Mutating a nanobody against a bacterial DUF1573 domain-containing protein

Target sequence: MKLNLTILAFCFLGFGLNAQKNIESNGIKISTKQINCNIPAQGYESDLIQLTIENQSNTVKTVTYSFELYYDGECATCGHEEYTYTQILQPKEVLVGECLDRTHFGLTIFHHMPAHLTKTTLTDFNIKNVVVK

Starting nanobody, numbered sequentially along the chain: QVQLVESGGGLVQAGGSLRLSCVVSGSTSSNYIMGWYRQAPGKQRELVAAISNEDDTYYVDSVKGRFTISKDNAKKTVYLQMNSLKPEDTADYFCNLFRYPANPLFVWGQGTQVTVSS

Backbone model:
Amino acid sequence: MKLNLTILAFCFLGFGLNAQKNIESNGIKISTKQINCNIPAQGYESDLIQLTIENQSNTVKTVTYSFELYYDGECATCGHEEYTYTQILQPKEVLVGECLDRTHFGLTIFHHMPAHLTKTTLTDFNIKNVVVK
Amino acid sequence: QVQLVESGGGLVQAGGSLRLSCVVSGSTSSNYIMGWYRQAPGKQRELVAAISNEDDTYYVDSVKGRFTISKDNAKKTVYLQMNSLKPEDTADYFCNLFRYPANPLFVWGQGTQVTVSS
């Protein structure tokens, strides 16, 4: 009786998001991972995709990139120019997205809230149009 | 920068009604969820009601059938109609905005007090 075991294994492989991505271009490394942001004093609980951008070179770099973000299978960013970001990184500088970051835009992406405010969830994302000067 | 300003709180008799308003300034993208939270003395802030861009609504069980959240996009205003008020609804009421998809942000107003007397 092996038939039911195979079916159960496929059911557990659900529709997970691949939160870990790596992009390298002209001395810049962009990597992503999921982080948990729990700020109880503000009633905030969410999972985000965190970007880390590293300038691996000995010169100042300017990187421009765009987000393409899908929520519940629909593109929420297509046709909107406001999801294009530019970062200036000093030699060997590392920029890391932080919870509720107000100083560096373009380093965090909403994934989902495990609580009750919304059932909207990120189902796919791409970092596109990467230009390094 | 986004700012939220609540109004409409006050003193009301049990069984009465109040309408809270929350005006959003500083223009945001269309991808947001607005909500009302409340905090009674000595208690944690709790979600009361929320409304999404698609007009999906959520209510905590204790206010279902009594409270209605709504919005007016042209006025950038979210409302909480509170009917059949009870003394246990006494609290500071806070408007909240959650912005997504990129650079998610929670924004809070300064609150408006609702006091329900018996």

All structures and binding effects described here come from computation, and none has been measured.

The first candidate makes the mutations P104Y, L105D and F106Y in the binder's CDR3 loop. P104 rests against target L48, T108, I109 and F110, L105 lies on target R102, and F106 touches target Y44 while its backbone hydrogen bonds to R102. The combination is predicted to be damaging. Y104 hydrogen bonds to target T108 but gives up the proline's other contacts, D105 only grazes R102, and Y106 lies against Y44 and L100. Backbone hydrogen bonds from binder P101 to target F110 and from binder N103 to target T108 also disappear. Replacing a compact, rigid proline with tyrosine may unseat the loop. The starting design remains the running best.

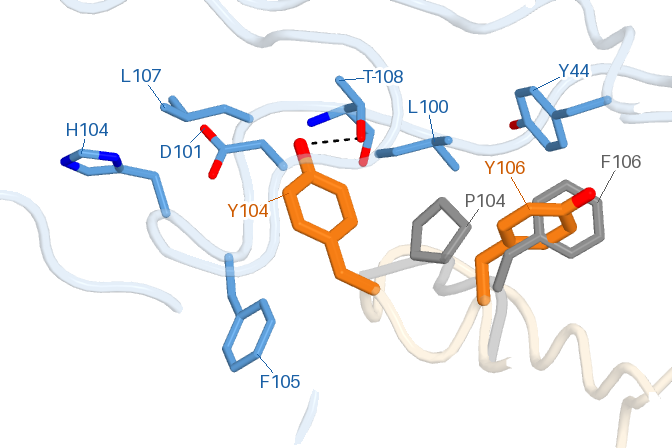
P104Y and F106Y near target Y44, L100 and T108, with the old binder laid onto the new pose, old side chains in gray, new ones in orange and target residues in blue. Here and below, any dashes link polar atoms that lie close in one sampled model; a bond that most other predictions lack is treated as absent in the text.

Next come Y100R, A102D and P104R. Binder Y100 contacts target Y71, F110 and T120, A102 sits against target F67 and Y83, and P104 occupies its patch around target F110. The calculation strongly disfavors this candidate, and it is dropped. No reliable binding pose emerges, so there are no new contacts to read. A plausible explanation is that charged groups are costly to bury against such a hydrophobic surface.

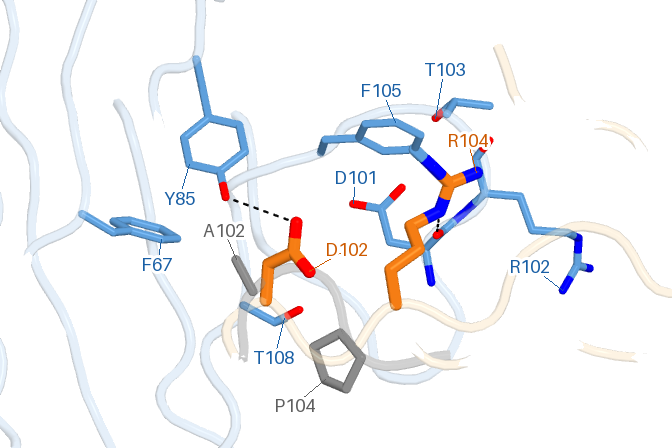
A102D and P104R with target F67, Y85, F105 and T108.

Another candidate combines Y100G, P101L and A102V. Y100 and A102 have the contacts just described, while binder P101 touches target L69, Y71 and Y83 and forms a backbone hydrogen bond with F110. These mutations are predicted to be tolerated, with about the same result as the running best, and are not kept. G100 hardly reaches F110, L101 keeps Y71 and the backbone bond, and V102 adds target Y85 and G106 to the alanine's contacts. Binder I33, L47 and F98 each lose some packing. Gains and losses may cancel, but the ring at position 100 appears dispensable.

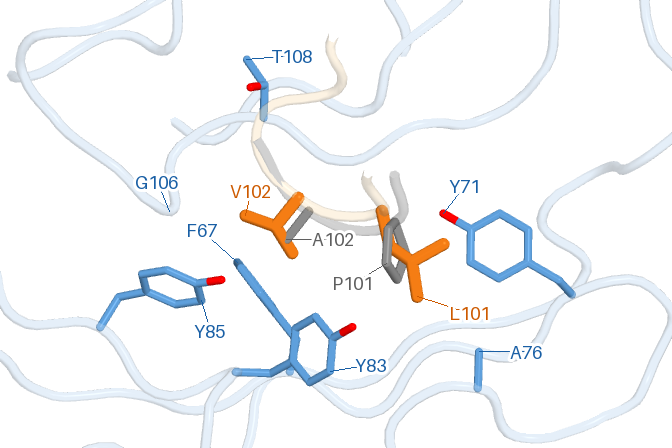
P101L and A102V with target F67, Y71, Y83 and Y85.

P101L is then tried alone, replacing the proline that lies on target L69, Y71 and Y83. It is predicted to be advantageous and enters the running best. Leucine retains Y71, Y83 and the backbone bond to F110, and trades L69 for target A76. Elsewhere, binder F98 picks up target L117. The longer hydrophobic side chain probably fits this aromatic surface better while leaving the backbone pairing intact.

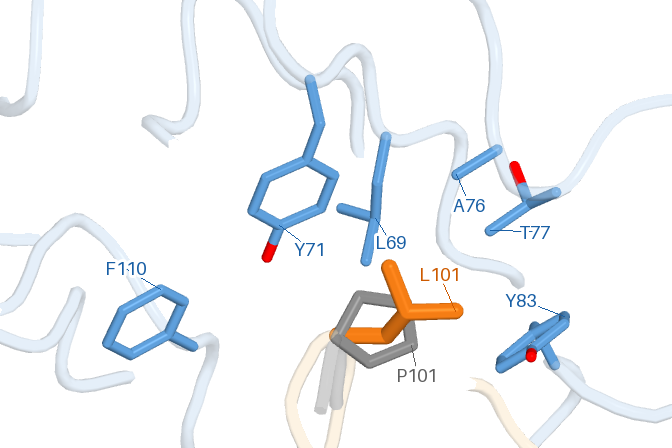
P101L with target L69, Y71, A76, Y83 and F110.

On that background, the next mutations are A102S, P104A and F106Y. A102 touches target F67 and Y83, P104 covers L48 and T108 through F110, and F106 now meets G43, Y44, L100 and M113. The set is predicted to be severely damaging and is discarded. The complex has no dependable pose. Adding hydroxyls at hydrophobic contacts could be responsible, as could losing the proline that constrains the loop.

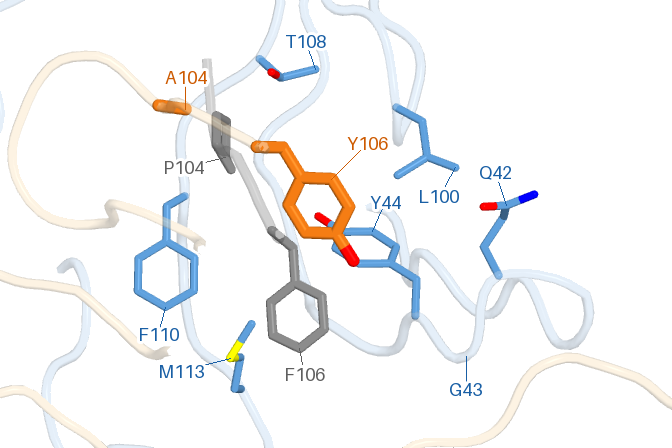
F106Y and P104A with target Y44, L100, T108, F110 and M113.

Y100F, L101Y and P104S follow. Binder Y100 lies on target F110 and T120, L101 on Y71, A76 and Y83, and P104 on its usual patch. This candidate is heavily disfavored by the calculation, leaving the running best unchanged. F100 contacts target F110 and M113, and Y101 preserves the leucine's contacts while adding a backbone hydrogen bond to Y71. S104 hydrogen bonds to target Y44 and still touches F110, but loses L48, T108 and I109. The new hydrogen bonds apparently do not compensate, and the missing proline is again a suspect, though never an isolated one.

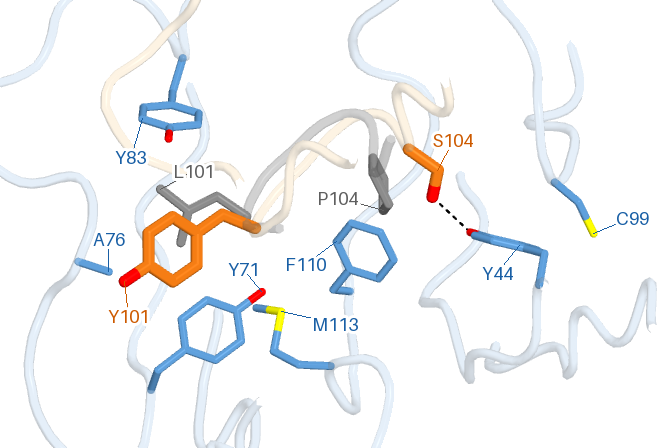
L101Y and P104S with target Y44, Y71, Y83 and F110.

The next candidate carries S30R in CDR1, with N96Y and Y100N in CDR3. Binder S30 has no consistent target contact, N96 only brushes target L117, and Y100 rests on F110 and T120. The predicted damage is large, and nothing is carried forward. With no trustworthy pose, contacts cannot explain the result. Since removing the side chain at 100 was tolerated in an earlier combination, loss of that ring alone seems an unlikely cause. A bulky tyrosine at the base of CDR3 might disturb the loop.

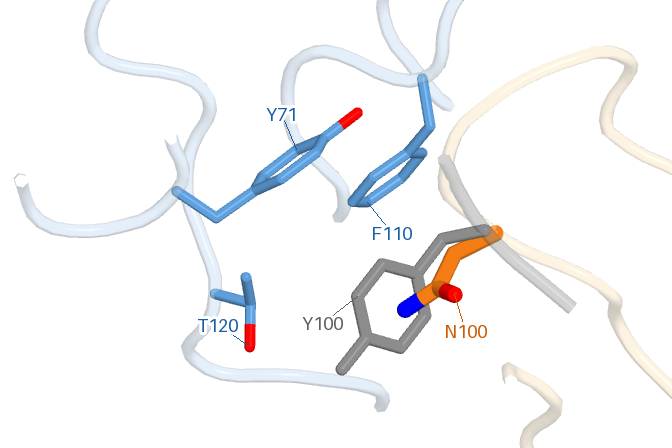
Y100N with target Y71, F110 and T120.

I33W, F98H and P104T are tested together. Binder I33, in CDR1, touches target L117 and T118, F98 spans Y44, F110, M113, L117 and T118, and P104 sits beside T108 through F110. The calculation disfavors the trio by a wide margin, so the running best stands. No convincing pose is found. Tryptophan may crowd position 33, while histidine and threonine bring polarity to hydrophobic contacts, and any of these could contribute.

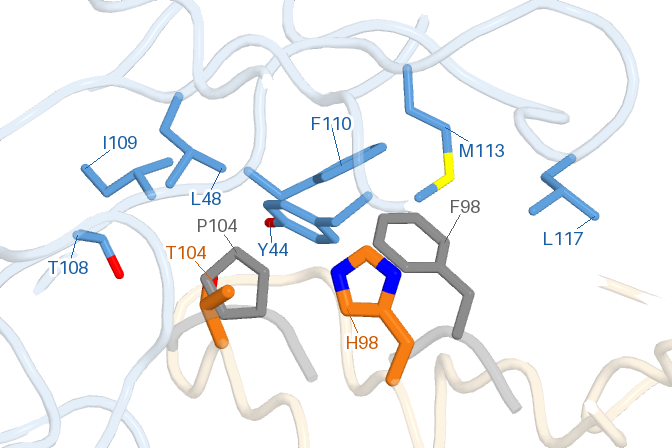
P104T and F98H with target Y44, I109, F110, M113 and L117.

Then come N31F in CDR1, L105I and F106L. Binder N31 makes no regular contact, L105 lies on target R102, and F106 touches G43, Y44, L100 and M113. The mutations are predicted to be tolerated, bringing no clear change, and are not adopted. F31 also stays off the target, I105 just skims target L100, and L106 keeps Y44 and L100. Binder N103 loses its hydrogen bond to target Y85 and gains one to the D101 backbone, while binder L47 and F98 leave target L117. Position 106 seems to need hydrophobic contact more than an aromatic ring.

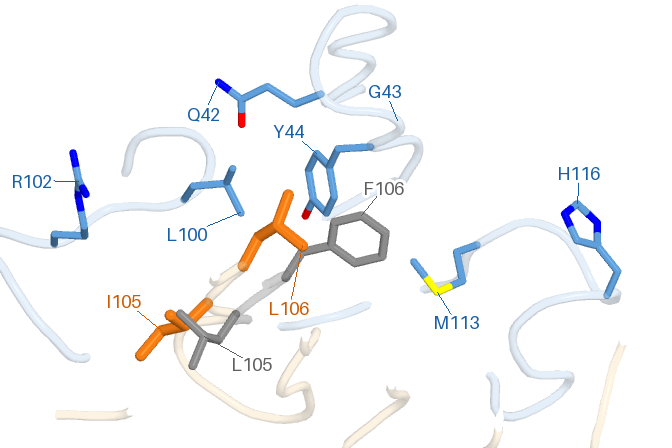
F106L and L105I with target Y44, L100, R102 and M113.

Another candidate makes L101P, A102P and N103T. L101 and A102 lie against the target aromatics Y71, Y83 and F67. N103 touches target F105, hydrogen bonds to Y85 and the G106 backbone, and pairs its own backbone with T108. This is predicted to be very damaging and is set aside. No pose can be assigned with confidence. Proline at 101 was compatible with the starting interface, so suspicion falls more on the other mutations. Proline at 102 restricts the backbone and removes its NH, and threonine may be unable to reproduce the asparagine's hydrogen bonds.

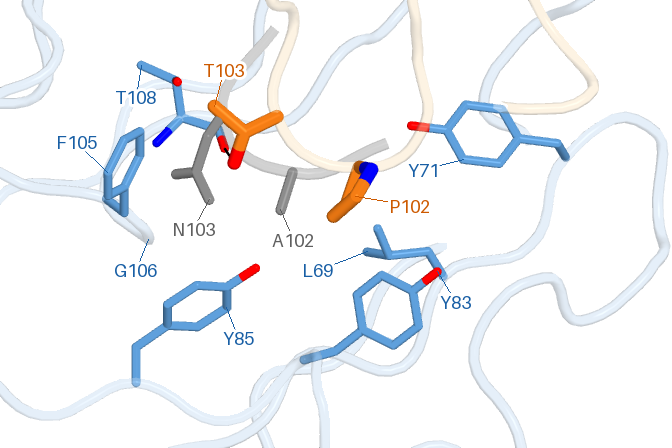
N103T and A102P with target Y83, Y85, F105, G106 and T108.

N31R, N96D and Y100W come next. Binder N31 is not in stable contact, N96 grazes target L117, and Y100 touches F110 and T120. The calculation comes out strongly against them, and the running best is retained. Again the pose is too uncertain to interpret. Tryptophan could be too large at 100, or the new charges poorly placed. Both candidates that alter N96 fare badly, but both also alter position 100.

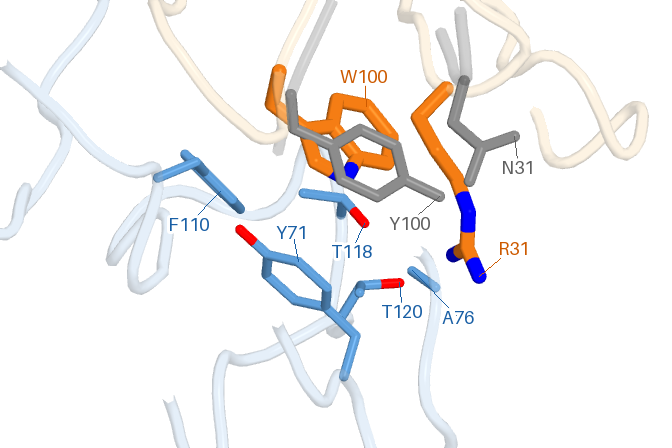
Y100W and N31R with target Y71, A76, F110 and T120.

The following candidate pairs S52N, in CDR2, with A102V and L105I. Binder S52 has no persistent contact, A102 touches target F67 and Y83, and L105 touches target R102. The calculation favors this set, and all of it joins the running best. V102 contacts target F67, Y85 and G106, whereas N52 and I105 make no lasting contact. In the binder's framework, Y37 hydrogen bonds to the target L117 backbone, Q44 meets target H116, and L47 forms a backbone bond with H116, although some packing by binder I33, L47 and F98 is lost. Valine may fill its site better than alanine, but the gain belongs to the combination.

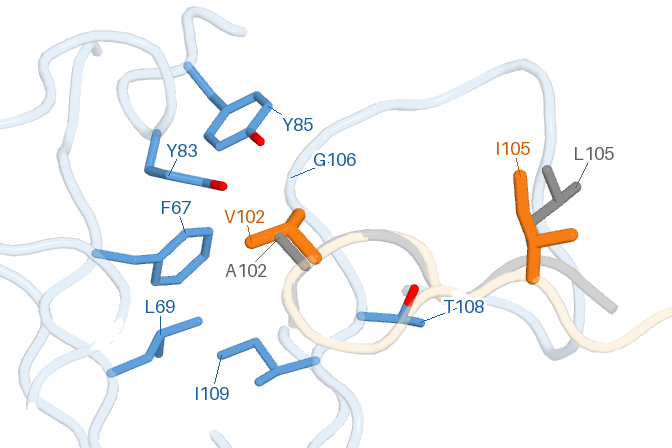
A102V and L105I with target F67, Y83, Y85 and G106.

V102L is tried by itself, lengthening the side chain that sits against target F67, Y85 and G106. The mutation is predicted to be damaging, so valine stays. The binder adopts a different pose, in which L102 touches only target Y83. This suggests a tight site that accommodates alanine or valine but lacks room for leucine.

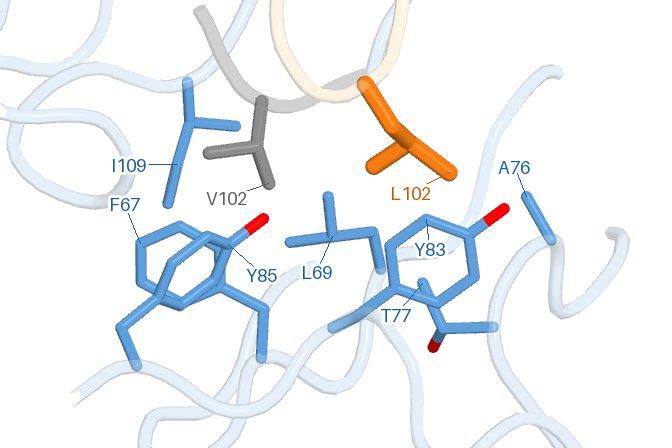
V102L with target F67, L69, Y83 and Y85.

The next set is N31F, F98I and F106L. In the running best, binder N31 lightly touches target Y83, F98 lies on F110 and T118, and F106 on Y44, M113 and L117. The candidate is predicted to be advantageous and becomes the running best. The pose shifts, placing F31 against target A76 and T120, I98 against Y44 and M113, and L106 against Q42 and L100. Binder I33 gains target M113, L117 and T118, while binder Y37 and Q44 lose their contacts with target L117 and H116. Smaller side chains at 98 and 106 may let CDR1 settle closer. N31F and F106L brought no gain in an earlier combination, so their effect may depend on F98I or on the updated background.

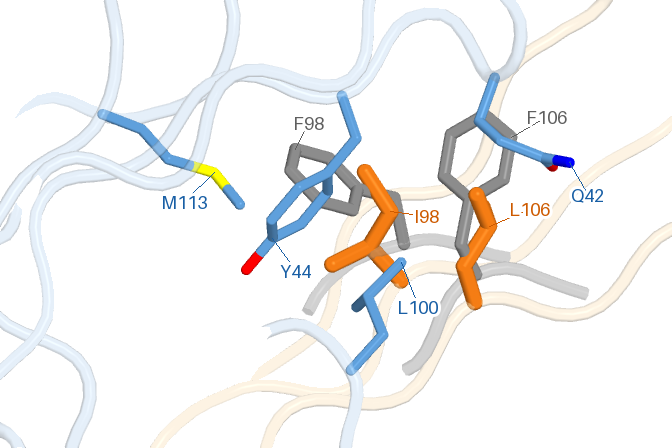
F106L and F98I with target Q42, Y44, L100 and M113, with the old binder laid onto the new pose.

N53S and E54D in CDR2 are then combined with Y100G. Binder N53 has no regular contact, E54 grazes target T120, and Y100 touches F110 and T118, hydrogen bonding to the latter. The calculation favors this candidate, and its mutations are kept. S53 stays off the target, D54 hydrogen bonds to target T120, and G100 makes only marginal contact with F110. Binder F31 moves from target A76 onto F110, and N103 gains hydrogen bonds to the backbone of target H104 and L107. Binder L101 loses target Y83, and P104 loses L48. Removing the tyrosine may make room for F31, and the shorter aspartate may suit T120, though neither effect is isolated.

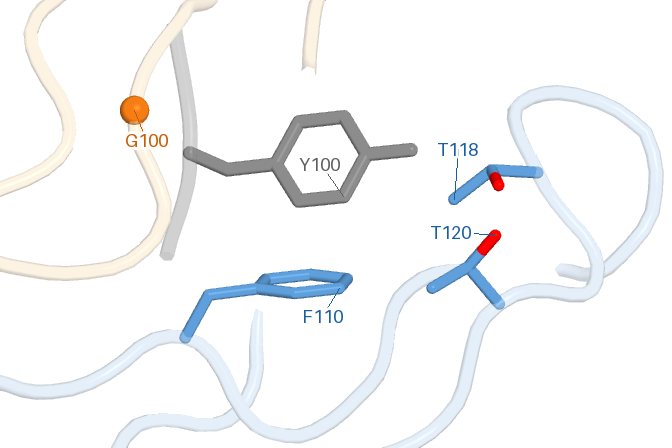
Y100G with target F110, T118 and T120.

That candidate is the best overall, with a confidently modelled interface and a large predicted improvement over the start. It carries N31F, S52N, N53S, E54D, F98I, Y100G, P101L, A102V, L105I and F106L.

Final nanobody sequence: QVQLVESGGGLVQAGGSLRLSCVVSGSTSSFYIMGWYRQAPGKQRELVAAINSDDDTYYVDSVKGRFTISKDNAKKTVYLQMNSLKPEDTADYFCNLIRGLVNPILVWGQGTQVTVSS

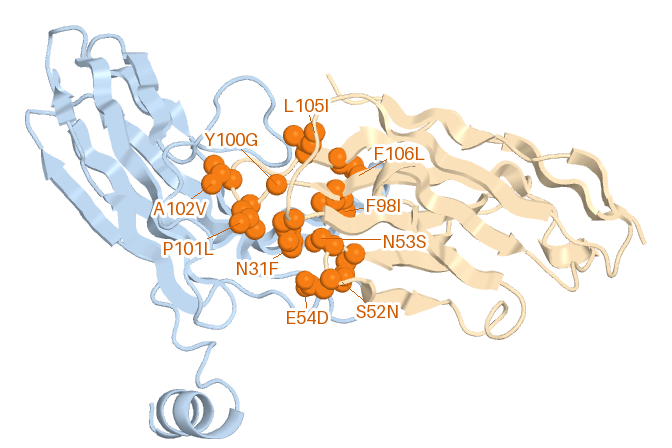
The final complex, with the target in pale blue, the binder in pale orange and side chains that differ from the start as orange spheres.

For this target, the predictions favor an interface centered on binder positions 101 to 104. Leucine at 101 lies on target Y71 and pairs its backbone with F110. Position 102 suits a small hydrophobic residue, such as valine, against target F67, Y83 and Y85. Asparagine at 103 hydrogen bonds to the backbone of the target loop running from D101 to T108, and proline at 104 rests on target F110.

Around that core, the predictions favor aliphatic residues at binder 33, 98 and 106, covering target Y44, L100, M113 and L117. Phenylalanine at 31, alongside glycine at 100, covers target F110. At the edges, binder N52 and D54 hydrogen bond to the target L117 backbone and T120, while binder Y58 and W108 contact target H116 and Q42. The calculations argue against leucine at 102 and, less directly because the mutations came in groups, against replacing P104, N103 or N96, or putting charged or polar side chains on the hydrophobic contacts.